Shaping a nanobody against adenylyl-sulfate kinase

A tryptophan sits on a strand of our target, adenylyl-sulfate kinase from Actinomycetes, in a site that also takes in a neighboring strand, an acidic loop and parts of helices. Our binder is a nanobody. All structures and effects on binding here come from modeling, and none has been tested experimentally.

Here is the target: MHADSTRSAQALLINGAVGVGKTTLAEAVGDLLADAGIPHAVLDLDWLRQSWPAPPGDRFNFGLLLRNLRSIASNYLEVGVTRLVLAGVVEHQDERKQLADAVGVDLTVCWLRAELPVIHQRLAHRHAREPEALQWHLDRSTELDGILGRAAVDDFIIDTTTGSVSDAAASVIKAANWQ

And here is the starting nanobody: QVQLVESGGGLVQAGGSLRLSCAASGRTIRSLVVGWFRQAPGKEREIVGAIIARLDETYYADSVRGRVTISRDYAQNTVYLQMNSLKPEDTAVYYCAAVRLEVGYEPLEPSEYDYWGQGTQVTVSS

The predicted pose of the binder on its target:
Amino acid sequence: MHADSTRSAQALLINGAVGVGKTTLAEAVGDLLADAGIPHAVLDLDWLRQSWPAPPGDRFNFGLLLRNLRSIASNYLEVGVTRLVLAGVVEHQDERKQLADAVGVDLTVCWLRAELPVIHQRLAHRHAREPEALQWHLDRSTELDGILGRAAVDDFIIDTTTGSVSDAAASVIKAANWQ
Amino acid sequence: QVQLVESGGGLVQAGGSLRLSCAASGRTIRSLVVGWFRQAPGKEREIVGAIIARLDETYYADSVRGRVTISRDYAQNTVYLQMNSLKPEDTAVYYCAAVRLEVGYEPLEPSEYDYWGQGTQVTVSS
Repeated sequence: MHADSTRSAQALLINGAVGVGKTTLAEAVGDLLADAGIPHAVLDLDWLRQSWPAPPGDRFNFGLLLRNLRSIASNYLEVGVTRLVLAGVVEHQDERKQLADAVGVDLTVCWLRAELPVIHQRLAHRHAREPEALQWHLDRSTELDGILGRAAVDDFIIDTTTGSVSDAAASVIKAANWQ
Repeated sequence: QVQLVESGGGLVQAGGSLRLSCAASGRTIRSLVVGWFRQAPGKEREIVGAIIARLDETYYADSVRGRVTISRDYAQNTVYLQMNSLKPEDTAVYYCAAVRLEVGYEPLEPSEYDYWGQGTQVTVSS
């Protein structure tokens, strides 16, 4: 087996507002990669930064996220994973750069979006019995939609206001050139 | 934050050829839809064509189809508009424009583009 730099591992971030379906799409992309026999891992970045209390000056614990991602990505790459599918939120170009540095391979960013009423409906179904959590998620999704629209940190956009998650996953793979 | 600079405009005789360049900075053209537009005196801006570099897909307006080719050069982060068999009615200011790539969406109208160059004059003499 020779080292061919043109076949080096790649990562894809599915970026988007809370409630848009990032993890579901990441898993669907993983399913298609598995069907194609492509070694991969799917990671929900939120699980890499959840600690209590949060450090001062880092309300989303981004530093911890980066430290964990670096270690986890290295471990996956060592066992032969060639595609990393990340679900998470990146709000600024400097965060995108830090995430790419941490994962250690080329990073493509997809902005997964849908119209806010659709996202809010999905959140209402998920948090129907948790009104305080629901309000927080509604507010956060609205905030993120605006931030991501202005920040332009994505390489391409996939809109899922209509259509299936399977179609979106196929589109992501095509746009990332992962076939 | 994308900046676009057009070049290559000028005066050419009918039947001639001209190549325009659109140099982009701030963002790779691989993450953009890049369109060429033109505006003749007293008329509205109209699309000439567009390229989605990431997908290697191009579109050309009917009025210029068969006479123009849009291509890209990733190393130079530049998009080209090659125009052949030029006619006096091709006289216009030509603009390069760009917008973030949305897969499955074809932006054809000027209002759908967020970033614009200053324009370059093309004059075709009869």

Residues are numbered sequentially along each chain, without an antibody numbering scheme. The tryptophan is the target's Trp111, and the binder's Arg100, in CDR3, lies against it. Further along CDR3, Leu101 and Val103 form backbone hydrogen bonds with the target's Ile157. CDR1 meets the acidic loop at target Asp154 and Asp155, while CDR2 reaches target Phe156, Lys174 and Ala175. Every replacement is in the binder, and each variant is built on, and compared with, the best design so far.

We begin in CDR1 with Ser31Asn, which leaves predicted affinity about the same. Serine packs against the target's Asp155 and hydrogen bonds to it, and asparagine does likewise. Either small polar side chain seems able to serve this carboxylate. We stay with the starting design.

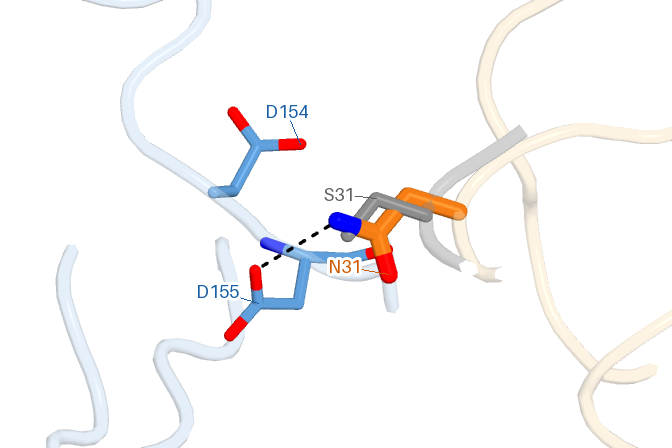
Ser31Asn beside target Asp154 and Asp155, with the old side chain in gray, the new one in orange and target residues in blue. Throughout, dashed lines are the polar contacts of just the one model drawn; the text follows the consensus of the predictions, so the two can differ.

Next is Glu102Val, in CDR3, and this variant is predicted to bind more tightly. The glutamate rests on the target's Ile157, but brings its negative charge close to target Asp159. Valine keeps the contact without the charge, and the binder's Arg100 gains packing against target Gly149. The likely lesson is that a hydrophobic side chain suits the isoleucine while relieving repulsion. We carry Val102 forward.

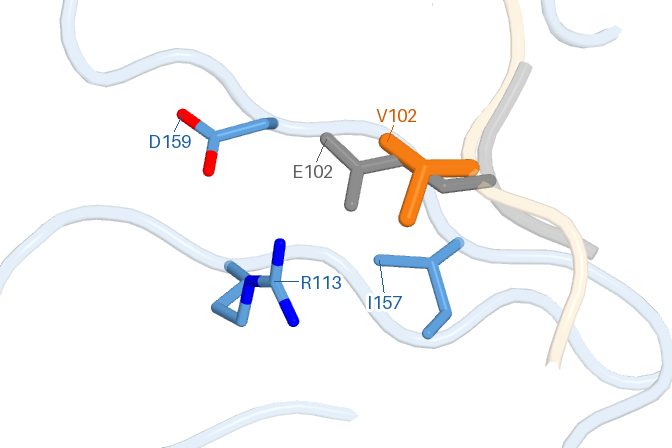
Glu102Val with target Arg113, Ile157 and Asp159.

With Arg100Asn, predicted affinity decreases sharply. In the best design so far, this CDR3 arginine lies against target Trp111, Gly149, Ala152 and Ile157, hydrogen bonds to the backbone of Leu148 and Gly149, and forms a salt bridge with Asp154. Asparagine is shorter and neutral, so it probably cannot span those partners. The model finds no reliable placement for the variant, leaving its contacts unknown. Arginine stays.

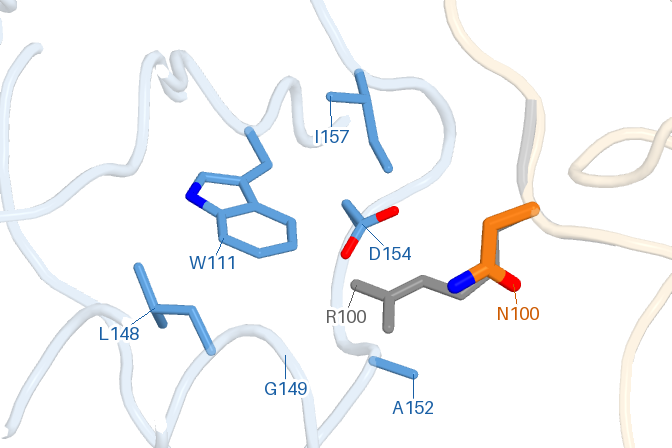
Arg100Asn, laid onto the earlier design's pose, with target Trp111, Leu148, Gly149, Ala152, Asp154 and Ile157.

For Val102Trp, the predicted effect is strongly negative. Valine sits against the target's Ile157, and a bulky indole may simply not fit there. That remains a guess, since this complex cannot be modeled with confidence. We keep valine.

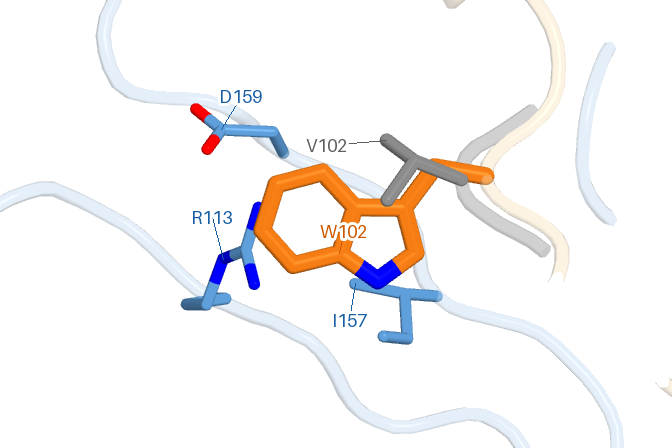
Val102Trp, laid onto the earlier design's pose, with target Arg113, Ile157 and Asp159.

Now we take Leu55Gln in CDR2 together with Arg100Tyr in CDR3, a pair expected to reduce affinity greatly. Leucine had packed against target Lys174 and Ala175, and glutamine is more polar. Tyrosine lacks the charge that arginine offered to target Asp154. Either could matter, but the binding arrangement is uncertain and we cannot divide the blame. Neither is kept.

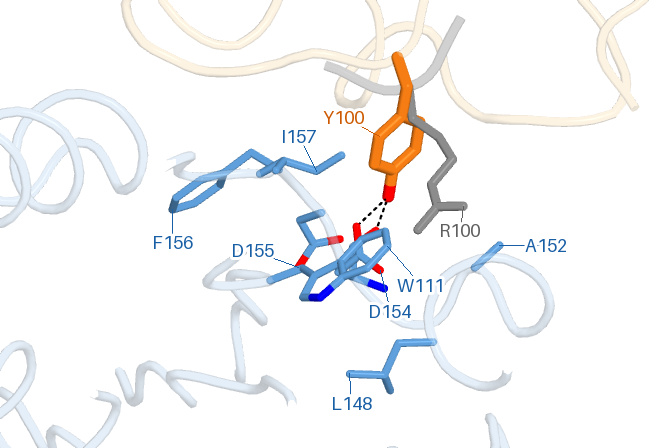
Arg100Tyr with target Trp111, Leu148, Ala152, Asp154, Asp155, Phe156 and Ile157.

Val34Ile, in CDR1, is predicted to bind about as tightly as the best design so far. Neither side chain makes lasting contact with the target, which fits the result. The binder's Arg100 loses its packing against target Ile157, apparently at little cost. Position 34 remains valine.

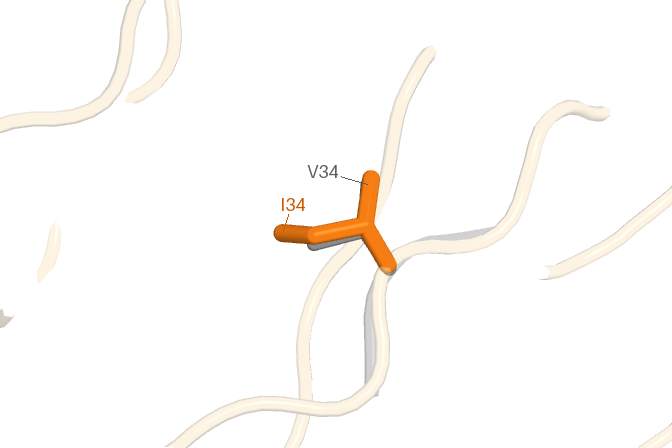
Val34Ile, with no target residue near enough to be drawn.

When Ser31Asn in CDR1 is combined with Leu108Met in CDR3, predicted affinity increases. Asparagine again preserves the hydrogen bond and packing with target Asp155. Neither leucine nor methionine steadily touches the target, and the binder's Arg100 loses its packing against target Gly149, so the contacts do not explain the gain. Ser31Asn alone made little difference earlier, but methionine is never tried alone, so the credit belongs to the pair. Both go forward.

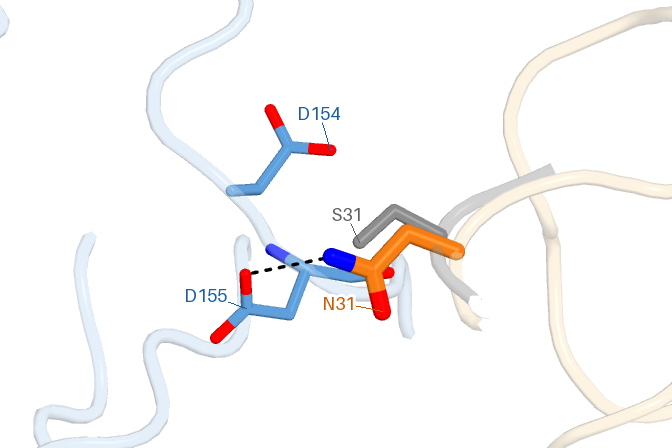
Ser31Asn with target Asp154 and Asp155.

In CDR2, Glu57Asp has essentially no predicted effect. Glutamate forms a salt bridge with the target's Lys174, whereas aspartate, one methylene shorter, has no persistent partner on the target. We infer that this bridge contributes little, as is common for charge pairs exposed to water. We retain Glu57.

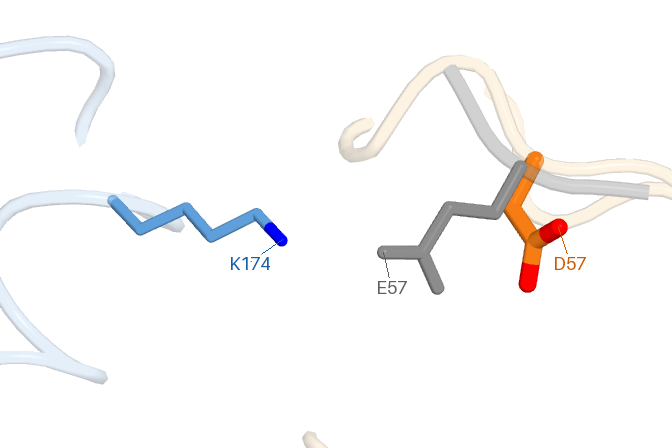
Glu57Asp with target Lys174.

Back in CDR3, Arg100Ser is predicted to bind more weakly. Serine only grazes the target's Ile157. Gone are arginine's packing against target Trp111 and Ala152, its hydrogen bonds to the backbone of Leu148 and Gly149, and its salt bridge with Asp154. The binder's Arg27 also loses its backbone hydrogen bonds to target Ala152 and Asp154 and its own salt bridge with Asp154. This suggests that Arg100 helps seat CDR1 too, and we keep it.

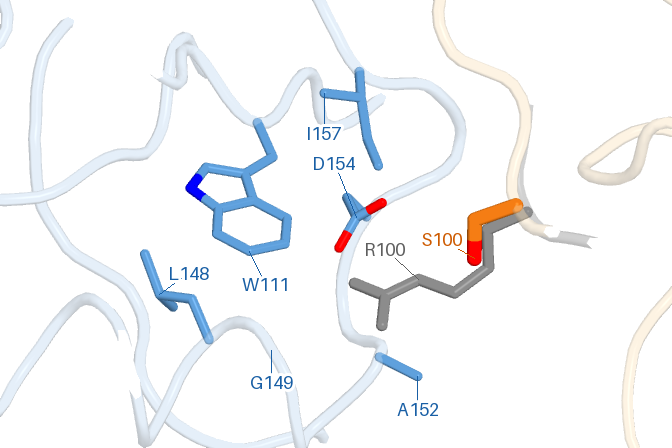
Arg100Ser with target Trp111, Leu148, Gly149, Ala152, Asp154 and Ile157.

Asn31His in CDR1 and Arg54Gly in CDR2 come together, and their predicted effect is strongly negative. Histidine still packs against target Asp155 but no longer hydrogen bonds to it, and it now reaches Phe156 and the backbone of Ala175. Those were the partners of the binder's Arg54, while glycine merely brushes target Lys174 and Ala175.

The neighbors adjust as well. The binder's Arg27 gives up its hydrogen bond to target Ala152 and its salt bridge with Asp154, gaining a bond to the backbone of Asp155. Binder Arg30 picks up target Asn177, and binder Leu55 leaves target Ala175. The new contacts apparently fail to compensate, though we cannot say which replacement costs more. Both are dropped.

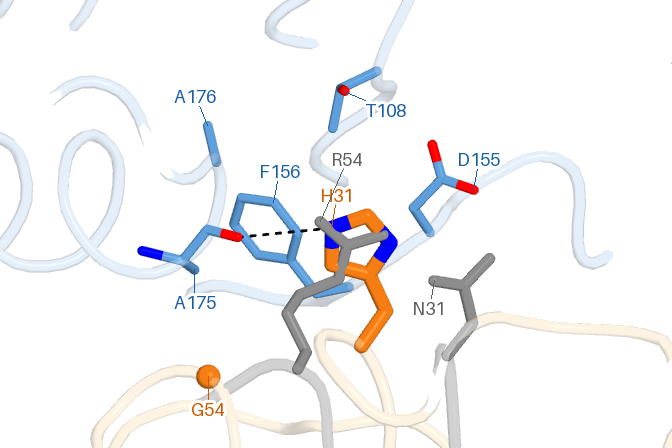
Asn31His and Arg54Gly with target Thr108, Asp155, Phe156, Ala175 and Ala176.

Glu106Arg, in CDR3, is expected to enhance affinity. Neither residue holds a steady contact with the target, so direct interactions offer no explanation. One possibility is electrostatics at a distance, since the charge turns from negative to positive and the site carries several aspartates. Arg106 joins the best design so far.

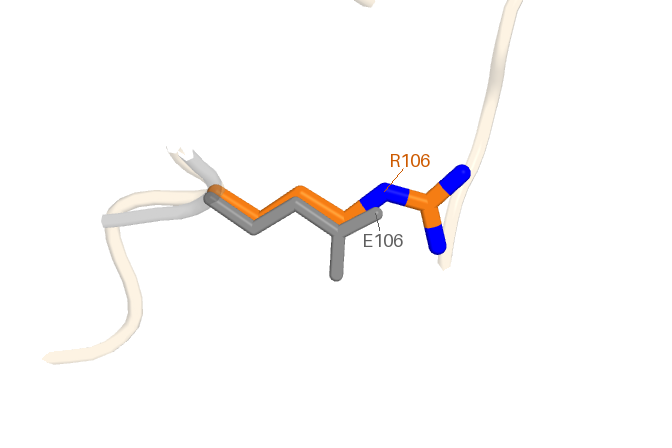
Glu106Arg, with no target residue close enough to appear.

With Val102Ala, the nanobody is predicted to bind much more weakly. Valine packs against the target's Ile157, which alanine scarcely reaches. Being uncharged therefore seems insufficient here. Taken with glutamate and tryptophan, this points to a need for a hydrophobic side chain of moderate size, and valine stays.

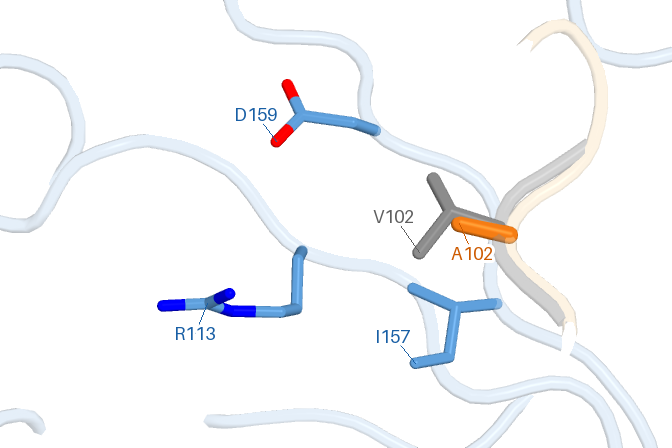
Val102Ala with target Arg113, Ile157 and Asp159.

Now Arg100Tyr appears on its own, and predicted affinity decreases. Of arginine's partners on the target, tyrosine keeps only Ala152, and the binder's Arg27 loses its hydrogen bond to that residue's backbone. An aromatic ring might look like a good match for target Trp111, but it makes no such contact. Bulk alone does not seem to replace a flexible chain with a charged tip, so we keep arginine.

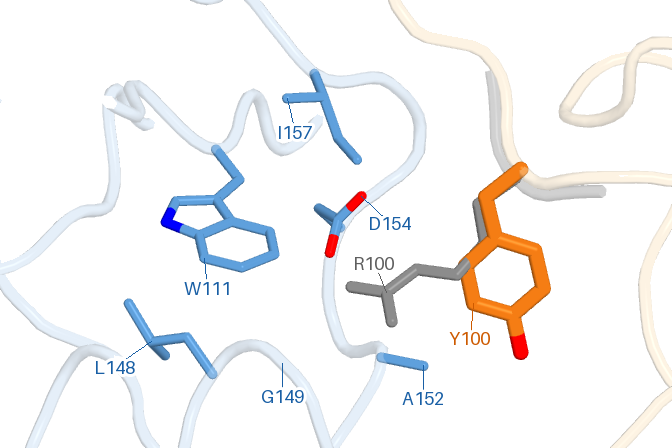
Arg100Tyr with target Trp111, Leu148, Gly149, Ala152, Asp154 and Ile157.

For Tyr105Ser, also in CDR3, the predicted effect is neutral. Neither side chain engages the target consistently, which may be why so large a change in size is tolerated. Tyr105 remains.

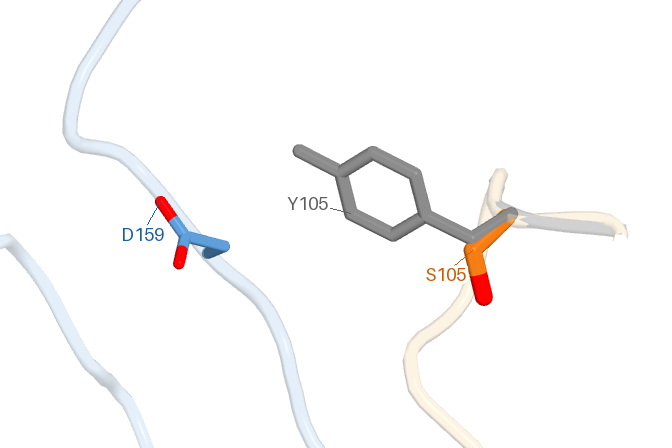
Tyr105Ser with target Asp159.

Arg100Val is expected to reduce affinity substantially. Valine packs only against the target's Ile157, giving up Trp111, Ala152, the backbone hydrogen bonds and the salt bridge with Asp154. Once more, the binder's Arg27 loses its bond to target Ala152. Like the other substitutes here, valine lacks arginine's combination of reach and charge, which probably explains the loss. We leave it behind.

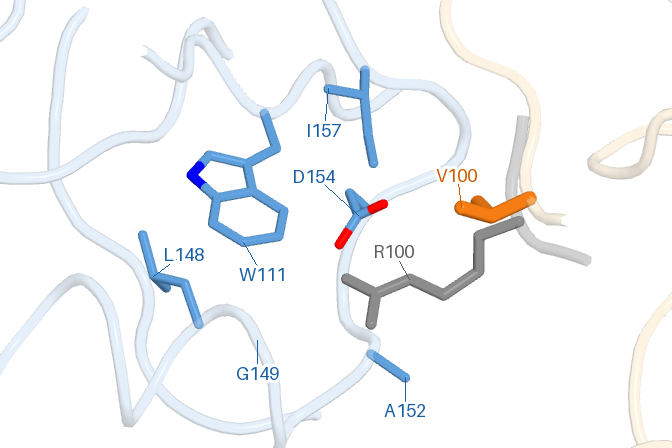
Arg100Val with target Trp111, Leu148, Gly149, Ala152, Asp154 and Ile157.

A variant pairing Asn31Thr in CDR1 with Leu101Phe in CDR3 is predicted to bind far more weakly. Threonine touches target Asp155 without the hydrogen bond. Phenylalanine keeps leucine's packing against target Phe156 and its backbone bond with Ile157, but the binder's Arg54 and Leu55 both stop packing against target Ala175. The missing bond could be responsible, or the larger ring could be nudging CDR2 away, and this variant cannot separate the two. Neither replacement is adopted.

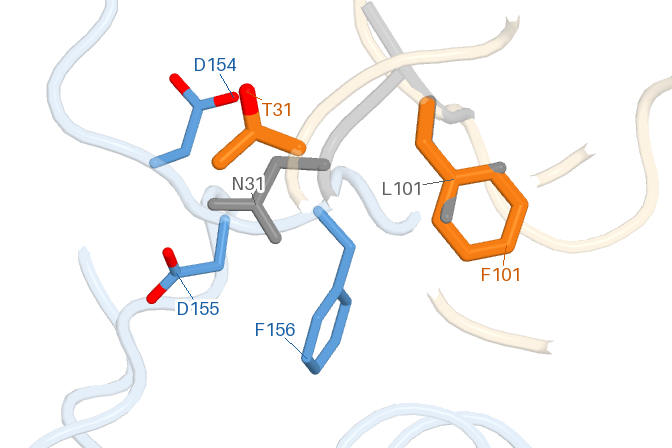
Leu101Phe and Asn31Thr with target Asp154, Asp155 and Phe156.

The best design overall carries Ser31Asn, Glu102Val, Glu106Arg and Leu108Met. It is predicted to bind far more tightly than the starting nanobody, and its interface is modeled with confidence.

Here is its sequence: QVQLVESGGGLVQAGGSLRLSCAASGRTIRNLVVGWFRQAPGKEREIVGAIIARLDETYYADSVRGRVTISRDYAQNTVYLQMNSLKPEDTAVYYCAAVRLVVGYRPMEPSEYDYWGQGTQVTVSS

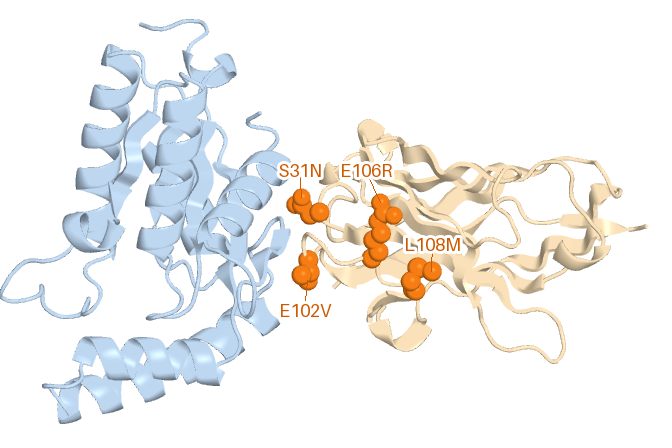
The final complex, with the target in pale blue, the binder in pale orange and side chains that differ from the start as orange spheres.

So what does this target want? The predictions favor arginine at binder position 100, long enough to lie against target Trp111 while reaching Asp154 and the nearby backbone. They favor a compact hydrophobic residue, valine, at binder position 102 against target Ile157. On either side, binder Leu101 and Val103 pack against target Phe156 and pair with the strand's backbone, an arrangement retained from the start.

Around that core, the favored design keeps Arg27 at the acidic loop, a small hydrogen bond donor at position 31 for target Asp155, and Arg54 and Leu55 against the helix at target Ala175. The evidence is softer here, since Arg27 is never replaced and the losses at positions 31, 54, 55 and 101 all come from paired replacements. Binder Arg106 is favored too, as is Met108 alongside Asn31, though neither 106 nor 108 makes steady contact, while positions 34, 57 and 105 tolerate the changes tried. Above all, the predictions argue against giving up Arg100, and against making position 102 acidic, very small or very bulky.